Reading substitutions in a minibinder against Altered inheritance of mitochondria protein 41

The target is Altered inheritance of mitochondria protein 41 from Mortierellaceae, or possibly one domain of it.

Target sequence: MFTTRAFTRLAVRPAQASAMAPIRSALFYTTEAAPATSALLLRIKADVKDAMRSRDKERLAVVKGVLSDLTYLEKSPQAPAQVTDSVIQVLIQKSIKKREESVHDFKTAGREDQAEKESKEIEMLKVYLPTMMTPEEIEAEVRRVVQEQGATGPKDMGKVMKELSSLDPARAPKKDVSDTVKKVLGSL

Starting binder sequence: SDEEKEEEFQETLLFLDNEILVFDDPDVREAAREYRREVEEVVGMGGPAREKRRRVLEYLEEFEEWDREHPAAEGLVEDYYRNLMAQ

A model of the two together, with the target as the first chain:
Amino acid sequence: MFTTRAFTRLAVRPAQASAMAPIRSALFYTTEAAPATSALLLRIKADVKDAMRSRDKERLAVVKGVLSDLTYLEKSPQAPAQVTDSVIQVLIQKSIKKREESVHDFKTAGREDQAEKESKEIEMLKVYLPTMMTPEEIEAEVRRVVQEQGATGPKDMGKVMKELSSLDPARAPKKDVSDTVKKVLGSL
Amino acid sequence: SDEEKEEEFQETLLFLDNEILVFDDPDVREAAREYRREVEEVVGMGGPAREKRRRVLEYLEEFEEWDREHPAAEGLVEDYYRNLMAQ
């Protein structure tokens, strides 16, 4: 027997977010107090739901893959203490890098259709990434810290890197920062 | 075709797995797990693909009715079922 029920939808109040008073340079740094739930994680789950509604199989497979990678990370010895936007963005960057390698390999093998598919998947993932710091921005921040810490040469590498350790790794990869610090300290 | 129906079965099982993955509400997750088990059992049975499809669609319709009564599910099953039937 089929039964139709009317259901009254209740209004849900938005959760109140913790307020921080960020300075302009805070765009490059992770906050010391992370939110309870990553805003990026919520956005990714919503995008998976939208792909499910529309039966967009290509987008679904790509975006859901981020959630799978996160689950795998959370179950690993390298599990983060908290799932932050930066944690997810670093996972996405790794996924993009693997796809870029696949694009190169497919082109070398003459499989242009597969290379194009991988490139489209890269573009779908890039929408979640922050604006990267430019080499000039990284150098400016390194020089600021070098001056603030009174660093005079390569022996101060550890002190400078410690002060830069809270730079958002999704915006300023650790290798790029360390290479810039070496260059700046070596030029003093 | 039987190949098209089999692809549809796999898509439906994937949808139910994704429902479990993207919702935090325990009632939504448990309902999705229960329907996932029922659909998987039907898909794994022998017999004509057309009859298996009829039974899978009956489970989806039942889940759609459940979905309408539970706002935490955000109408996702209803939308999926509508789009599946529009094909």

All structures and binding outcomes here are computed predictions, not laboratory measurements.

1. Once glycine is introduced in place of the binder's Glu74, the predicted interaction weakens greatly. This loop glutamate forms a salt bridge with target Lys49 and a backbone hydrogen bond to target Arg53. With glycine, the binder cannot be placed reliably on the target. Lost charge pairing and a looser loop may both contribute. The starting sequence remains the working design.

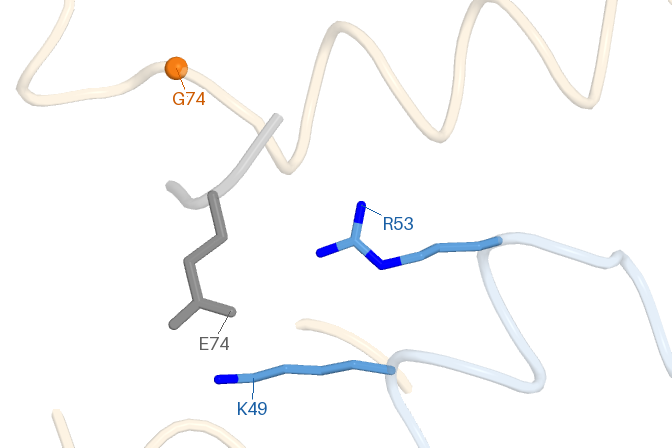
Glycine in place of Glu74 near target Lys49 and Arg53, with the old side chain gray, the new residue orange and target residues blue. In every panel, a dashed line is a polar contact in that particular model; the description keeps to bonds found in a majority of the models.

2. With alanine in place of Glu19, the variant is predicted to bind more strongly than the working design. Both residues, in binder helix 1, only graze target Met52, so direct contacts do not explain the gain. The binder shifts on the target, perhaps settling better with a small, uncharged side chain here. Ala19 enters the working design.

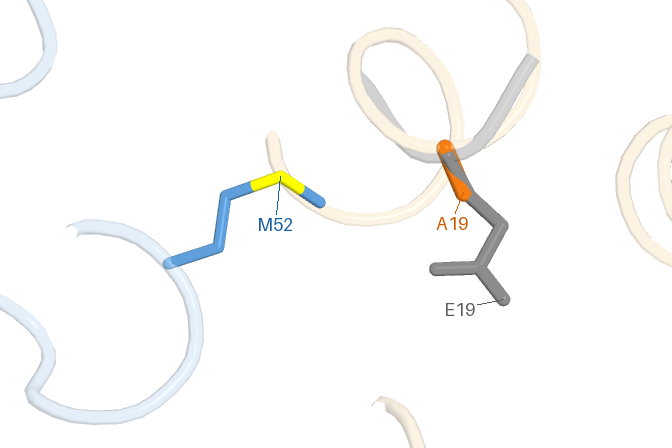
Alanine in place of Glu19, beside target Met52.

3. This trial evaluates arginine in place of Ala19, and modelled binding is weaker than for the working design. The pose moves, but contact with target Met52 stays marginal. Since alanine outranks both glutamate and arginine, a long charged side chain of either sign seems unwelcome. Ala19 stays.

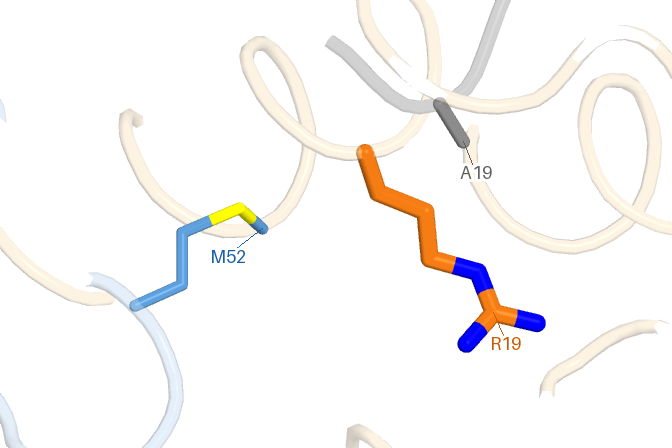
Arginine in place of Ala19, beside target Met52.

4. By the model's reckoning, phenylalanine in place of Glu74 makes a far weaker binder than the working design. The glutamate now pairs with both Lys49 and Arg53 of the target, whereas the variant finds no dependable pose. A large ring fares badly just as glycine does, which suggests that the negative charge is what matters. Glu74 is kept.

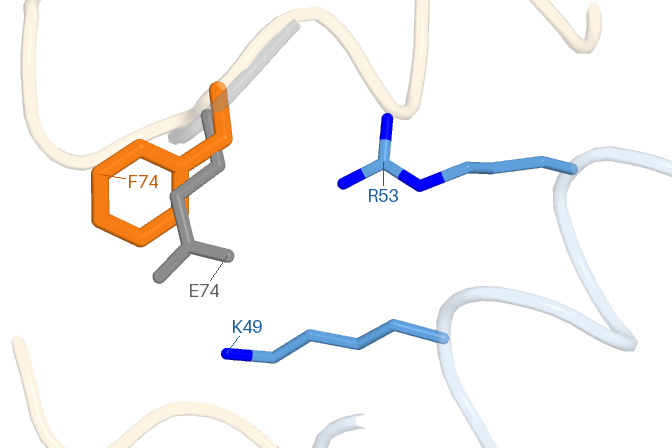
Phenylalanine in place of Glu74, overlaid on the earlier pose with target Lys49 and Arg53.

5. Isoleucine in place of His70 sharply reduces predicted affinity. The loop histidine has no steady partner on the target. Isoleucine meets target Met20 in a shifted pose, where binder Asn18 gains contact with target Leu60 and binder Phe23 leaves target Lys49. The rearrangement may cost more than the new hydrophobic contact returns, and His70 is retained.

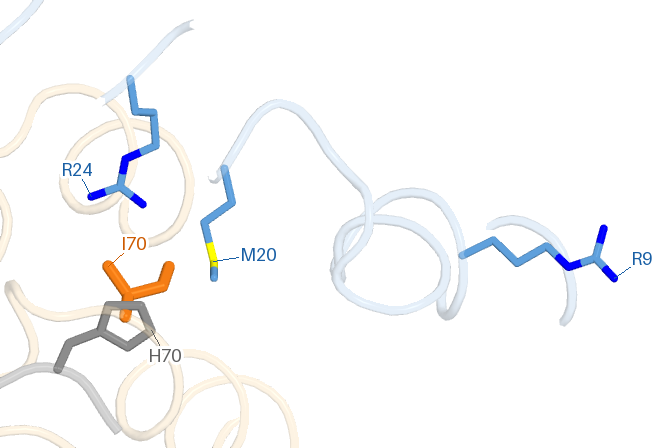
Isoleucine in place of His70, with target Arg9, Met20 and Arg24.

6. Binding with glutamine in place of Tyr80 is predicted to fall. The tyrosine, in binder helix 4, lies against target Arg55; glutamine makes no lasting contact, and the binder moves. An aromatic ring offers arginine a broad, flat surface that glutamine probably cannot match. The working design keeps Tyr80.

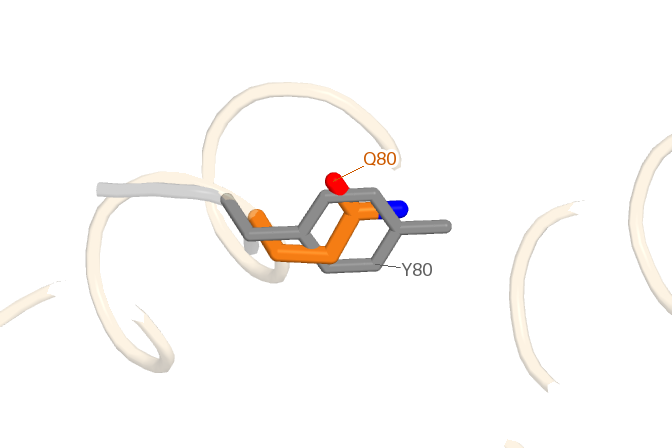
Glutamine in place of Tyr80, with no target residue near enough to be drawn.

7. Once valine stands in place of Phe23, the computed interaction weakens. From the loop after binder helix 1, phenylalanine rests on target Lys49, while valine only brushes it in an altered pose. Lysine has a nonpolar stem, and valine may offer too little bulk, either for that stem or for the binder's own loop. Phe23 stays.

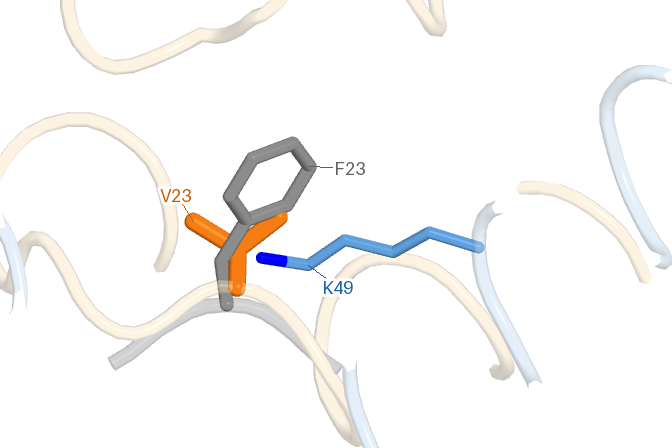
Valine in place of Phe23, beside target Lys49.

8. With isoleucine in place of Glu62, the variant is expected to bind less strongly than the working design. This position in binder helix 3 trades a salt bridge with target Arg5 for nonpolar contact with target Phe7. The pose changes, and binder Glu74 no longer lies against target Lys49. Either loss could outweigh the new contact, and the substitution is dropped.

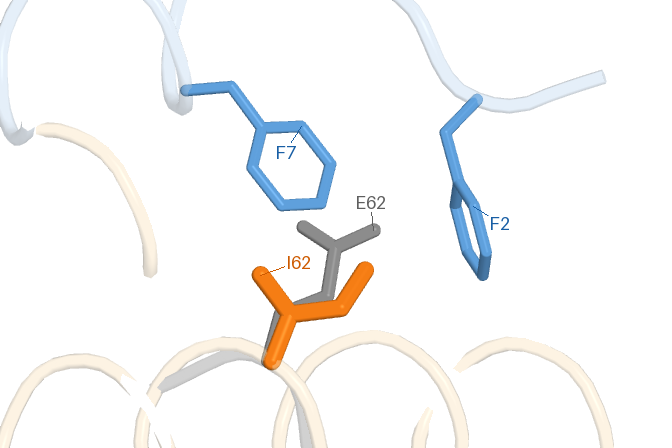
Isoleucine in place of Glu62, with target Phe2 and Phe7.

9. Isoleucine is evaluated in place of Phe23, and this binder is predicted to bind about as strongly as the working design. The binder shifts, and isoleucine holds no steady contact with target Lys49. Losing that contact therefore cannot alone explain the valine result. The larger isoleucine may support the loop better, though the contacts do not show this. Phe23 is kept.

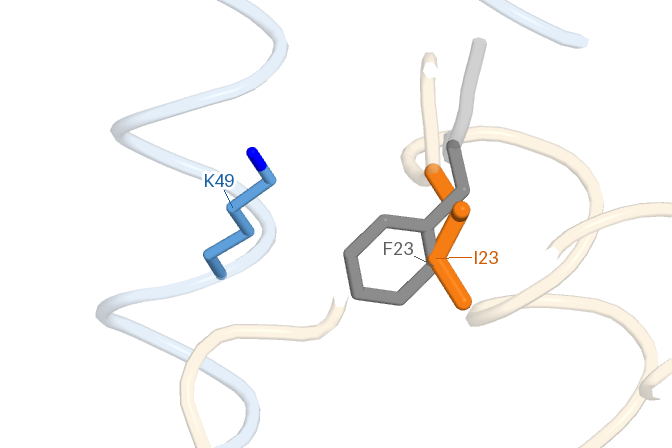
Isoleucine in place of Phe23, beside target Lys49.

10. The model rates the variant with glutamate in place of Val22 a weaker binder than the working design. At the end of binder helix 1, valine nestles against target Val48 and Lys49; glutamate keeps only the first. In the shifted pose, binder Asn18 and Leu84 gain packing with target Lys64 and Arg55 respectively, but binder Asp24 loses its salt bridge to target Lys45. Despite the surrounding lysines, this spot appears to prefer a nonpolar side chain. Val22 remains.

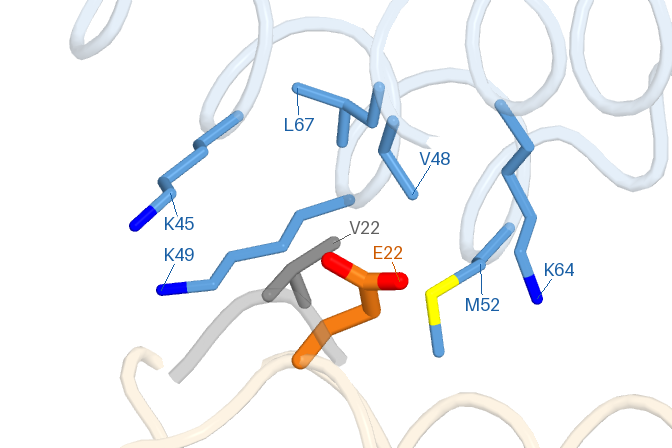
Glutamate in place of Val22, among target Lys45, Val48, Lys49, Met52, Lys64 and Leu67.

11. Tryptophan in place of Tyr80 is roughly neutral for predicted affinity. Although the pose moves, the new ring lies against target Arg55 as the old one does. Set beside the glutamine result, this suggests that an aromatic face matters more than which ring supplies it. The working design is unchanged.

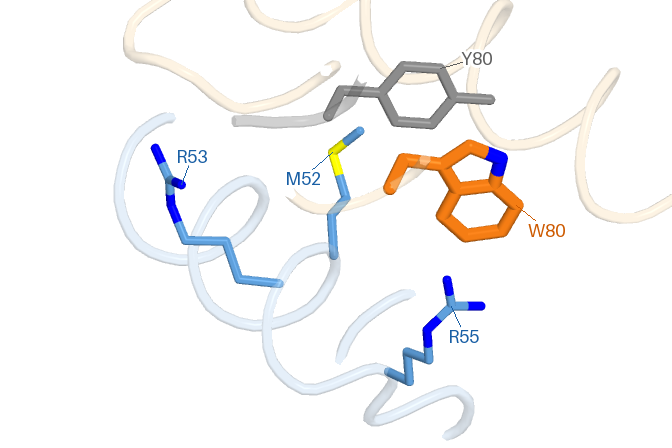
Tryptophan in place of Tyr80, with target Met52, Arg53 and Arg55.

12. Modelled binding with arginine in place of Asp79 is reduced. The aspartate, in binder helix 4, both touches target Arg53 and forms a salt bridge with it. Arginine still touches it but brings like charges together, a likely reason for the decline. The binder also shifts, and its Glu74 loses the backbone hydrogen bond to target Arg53. Asp79 is retained.

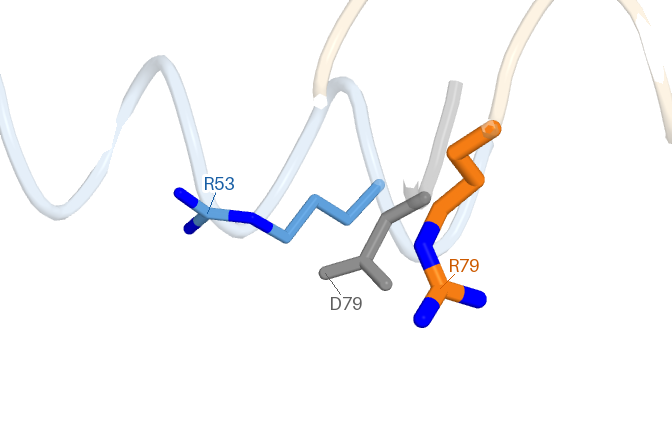
Arginine in place of Asp79, beside target Arg53.

13. Once tryptophan is introduced in place of Glu62, the predicted interaction weakens. The salt bridge to target Arg5 disappears, the pose changes, and the large ring finds no stable partner. Added nonpolar surface apparently does not make up for the charge pair, so Glu62 stays.

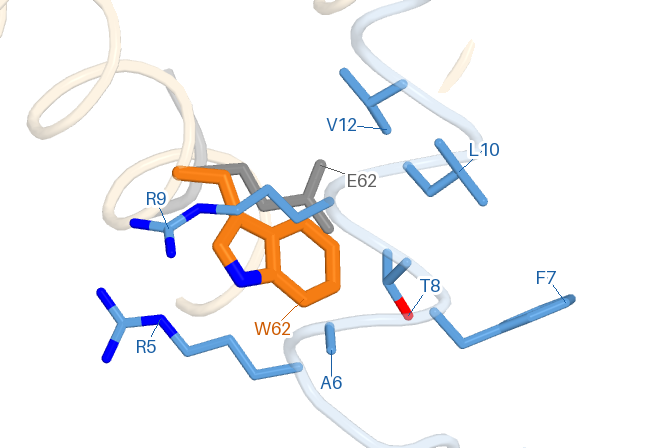
Tryptophan in place of Glu62, with target residues including Arg5, Phe7 and Leu10.

14. With glutamine in place of Asp24, the variant is computed to bind less strongly than the working design. The loop aspartate pairs with target Lys45, whereas glutamine only skims target Leu42 and Lys45 as the binder moves. A neutral amide can form hydrogen bonds but no salt bridge, which probably accounts for the loss. Asp24 is kept.

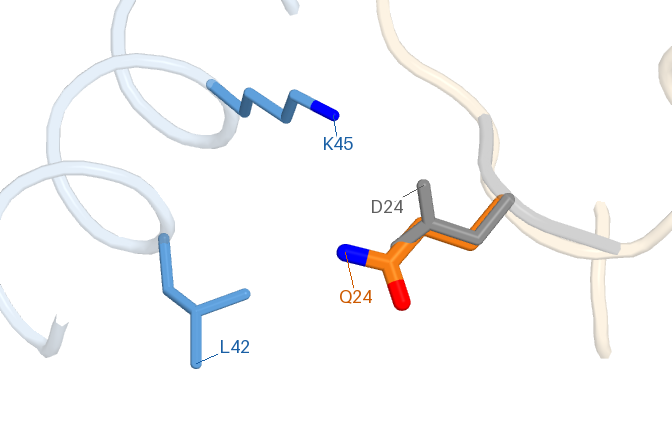
Glutamine in place of Asp24, with target Leu42 and Lys45.

15. This trial evaluates valine in place of Glu62, and predicted binding is weaker than for the working design. The pose shifts, and valine makes no persistent contact. Isoleucine, tryptophan and valine differ in size, yet all give up the pairing with target Arg5, pointing to lost charge as the common cause. Glu62 again stays.

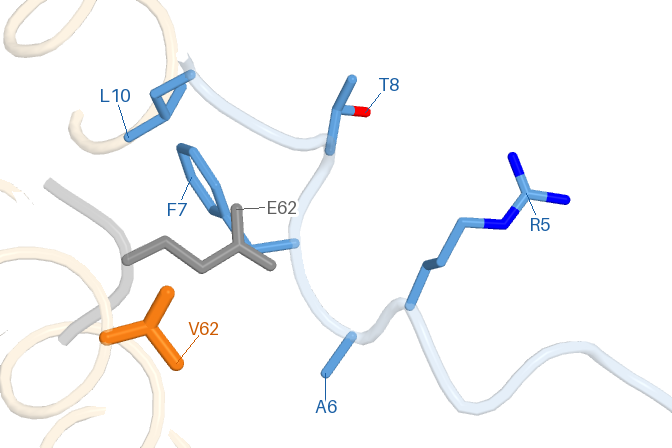
Valine in place of Glu62, with target Arg5, Ala6, Phe7, Thr8 and Leu10.

16. By the model's reckoning, valine in place of Leu76 makes a stronger binder than the working design. In binder helix 4, both residues sit against target Lys49, Met52 and Arg53. The pose adjusts, adding packing between binder Asn18 and target Lys64, and between binder Leu84 and target Arg55. Those same additions accompany a loss in trial 10, so they are no guarantee; here the shorter side chain may allow a closer fit without sacrificing other contacts. Val76 is carried forward.

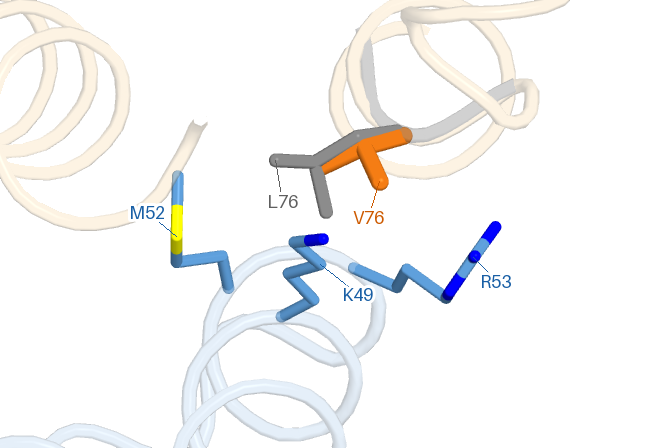
Valine in place of Leu76, with target Lys49, Met52 and Arg53.

17. Alanine in place of Asn18 enhances predicted affinity. The asparagine, in binder helix 1, touches target Met52 and Lys64 and hydrogen bonds to the latter. Alanine gives up that bond, keeps both neighbors and adds target Leu60. One turn away, binder Leu14 now meets target Lys57, Leu60 and Ala61. Snug nonpolar packing seems worth more here than the hydrogen bond. Ala18 joins the working design.

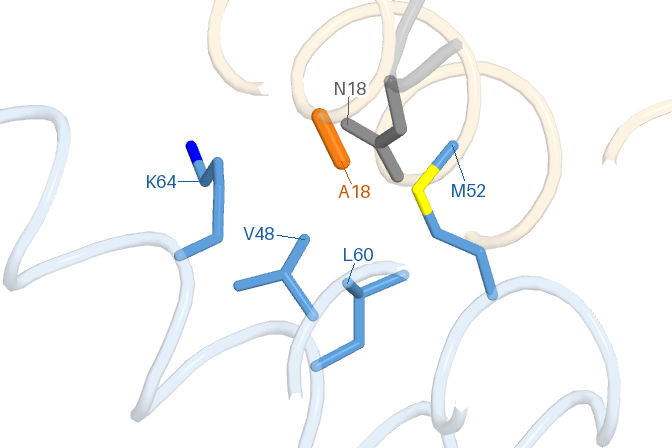
Alanine in place of Asn18, with target Val48, Met52, Leu60 and Lys64.

18. Binding with isoleucine in place of Leu21 is predicted to be about unchanged. From binder helix 1, leucine contacts target Lys64 and Ser68, and isoleucine also reaches target Leu67. The site seems to accept either isomer, with no evident benefit from the extra contact. Leu21 stays.

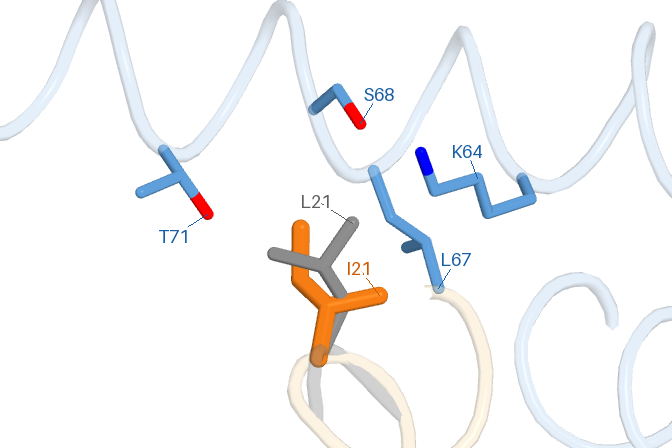
Isoleucine in place of Leu21, with target Lys64, Leu67, Ser68 and Thr71.

The best design of the series carries alanine in place of Asn18, alanine in place of Glu19 and valine in place of Leu76. It is predicted to bind far better than the starting binder, and its interface is modelled with confidence.

Final binder sequence: SDEEKEEEFQETLLFLDAAILVFDDPDVREAAREYRREVEEVVGMGGPAREKRRRVLEYLEEFEEWDREHPAAEGVVEDYYRNLMAQ

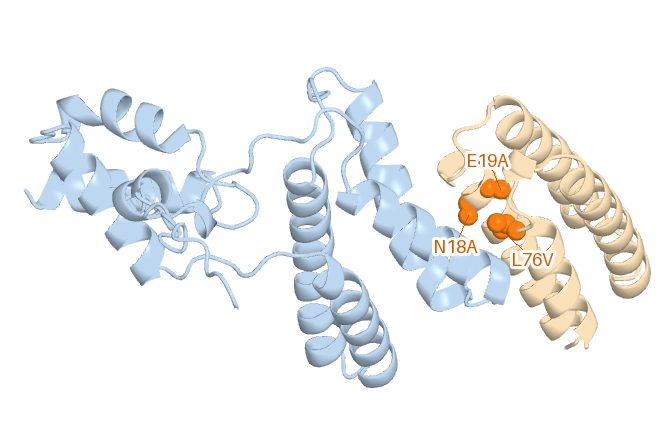
The whole final complex, with the target pale blue, the binder pale orange and the side chains that differ from the start as orange spheres.

The predictions favor a binder that covers the target's nonpolar surface around Val48, Met52 and Leu60 while pairing with the surrounding positive charges. Binder helix 1 supplies nonpolar contact through Leu14, Phe15, Ala18, Leu21 and Val22, and helix 4 adds Val76. Compact side chains do best at binder positions 18, 19 and 76. Position 21 accepts leucine or isoleucine, position 23 phenylalanine or isoleucine, and position 80 tyrosine or tryptophan against target Arg55.

Acidic side chains are favored at binder position 24 for target Lys45, at 74 for target Lys49 and at 79 for target Arg53. Binder Glu11, Asn83, Leu84 and Gln87 also gather around target Arg55, although no trial tests them. Binder Glu62 and His70 are preferred to the replacements tried, even though neither belongs to the final interface.

The predictions argue against removing or reversing the tested acidic partners, placing long charged side chains at binder position 19 or glutamate at 22, shrinking position 23 to valine, and giving up the ring at 80. They also disfavor hydrophobic substitutions at binder positions 62 and 70, even when these create a new contact.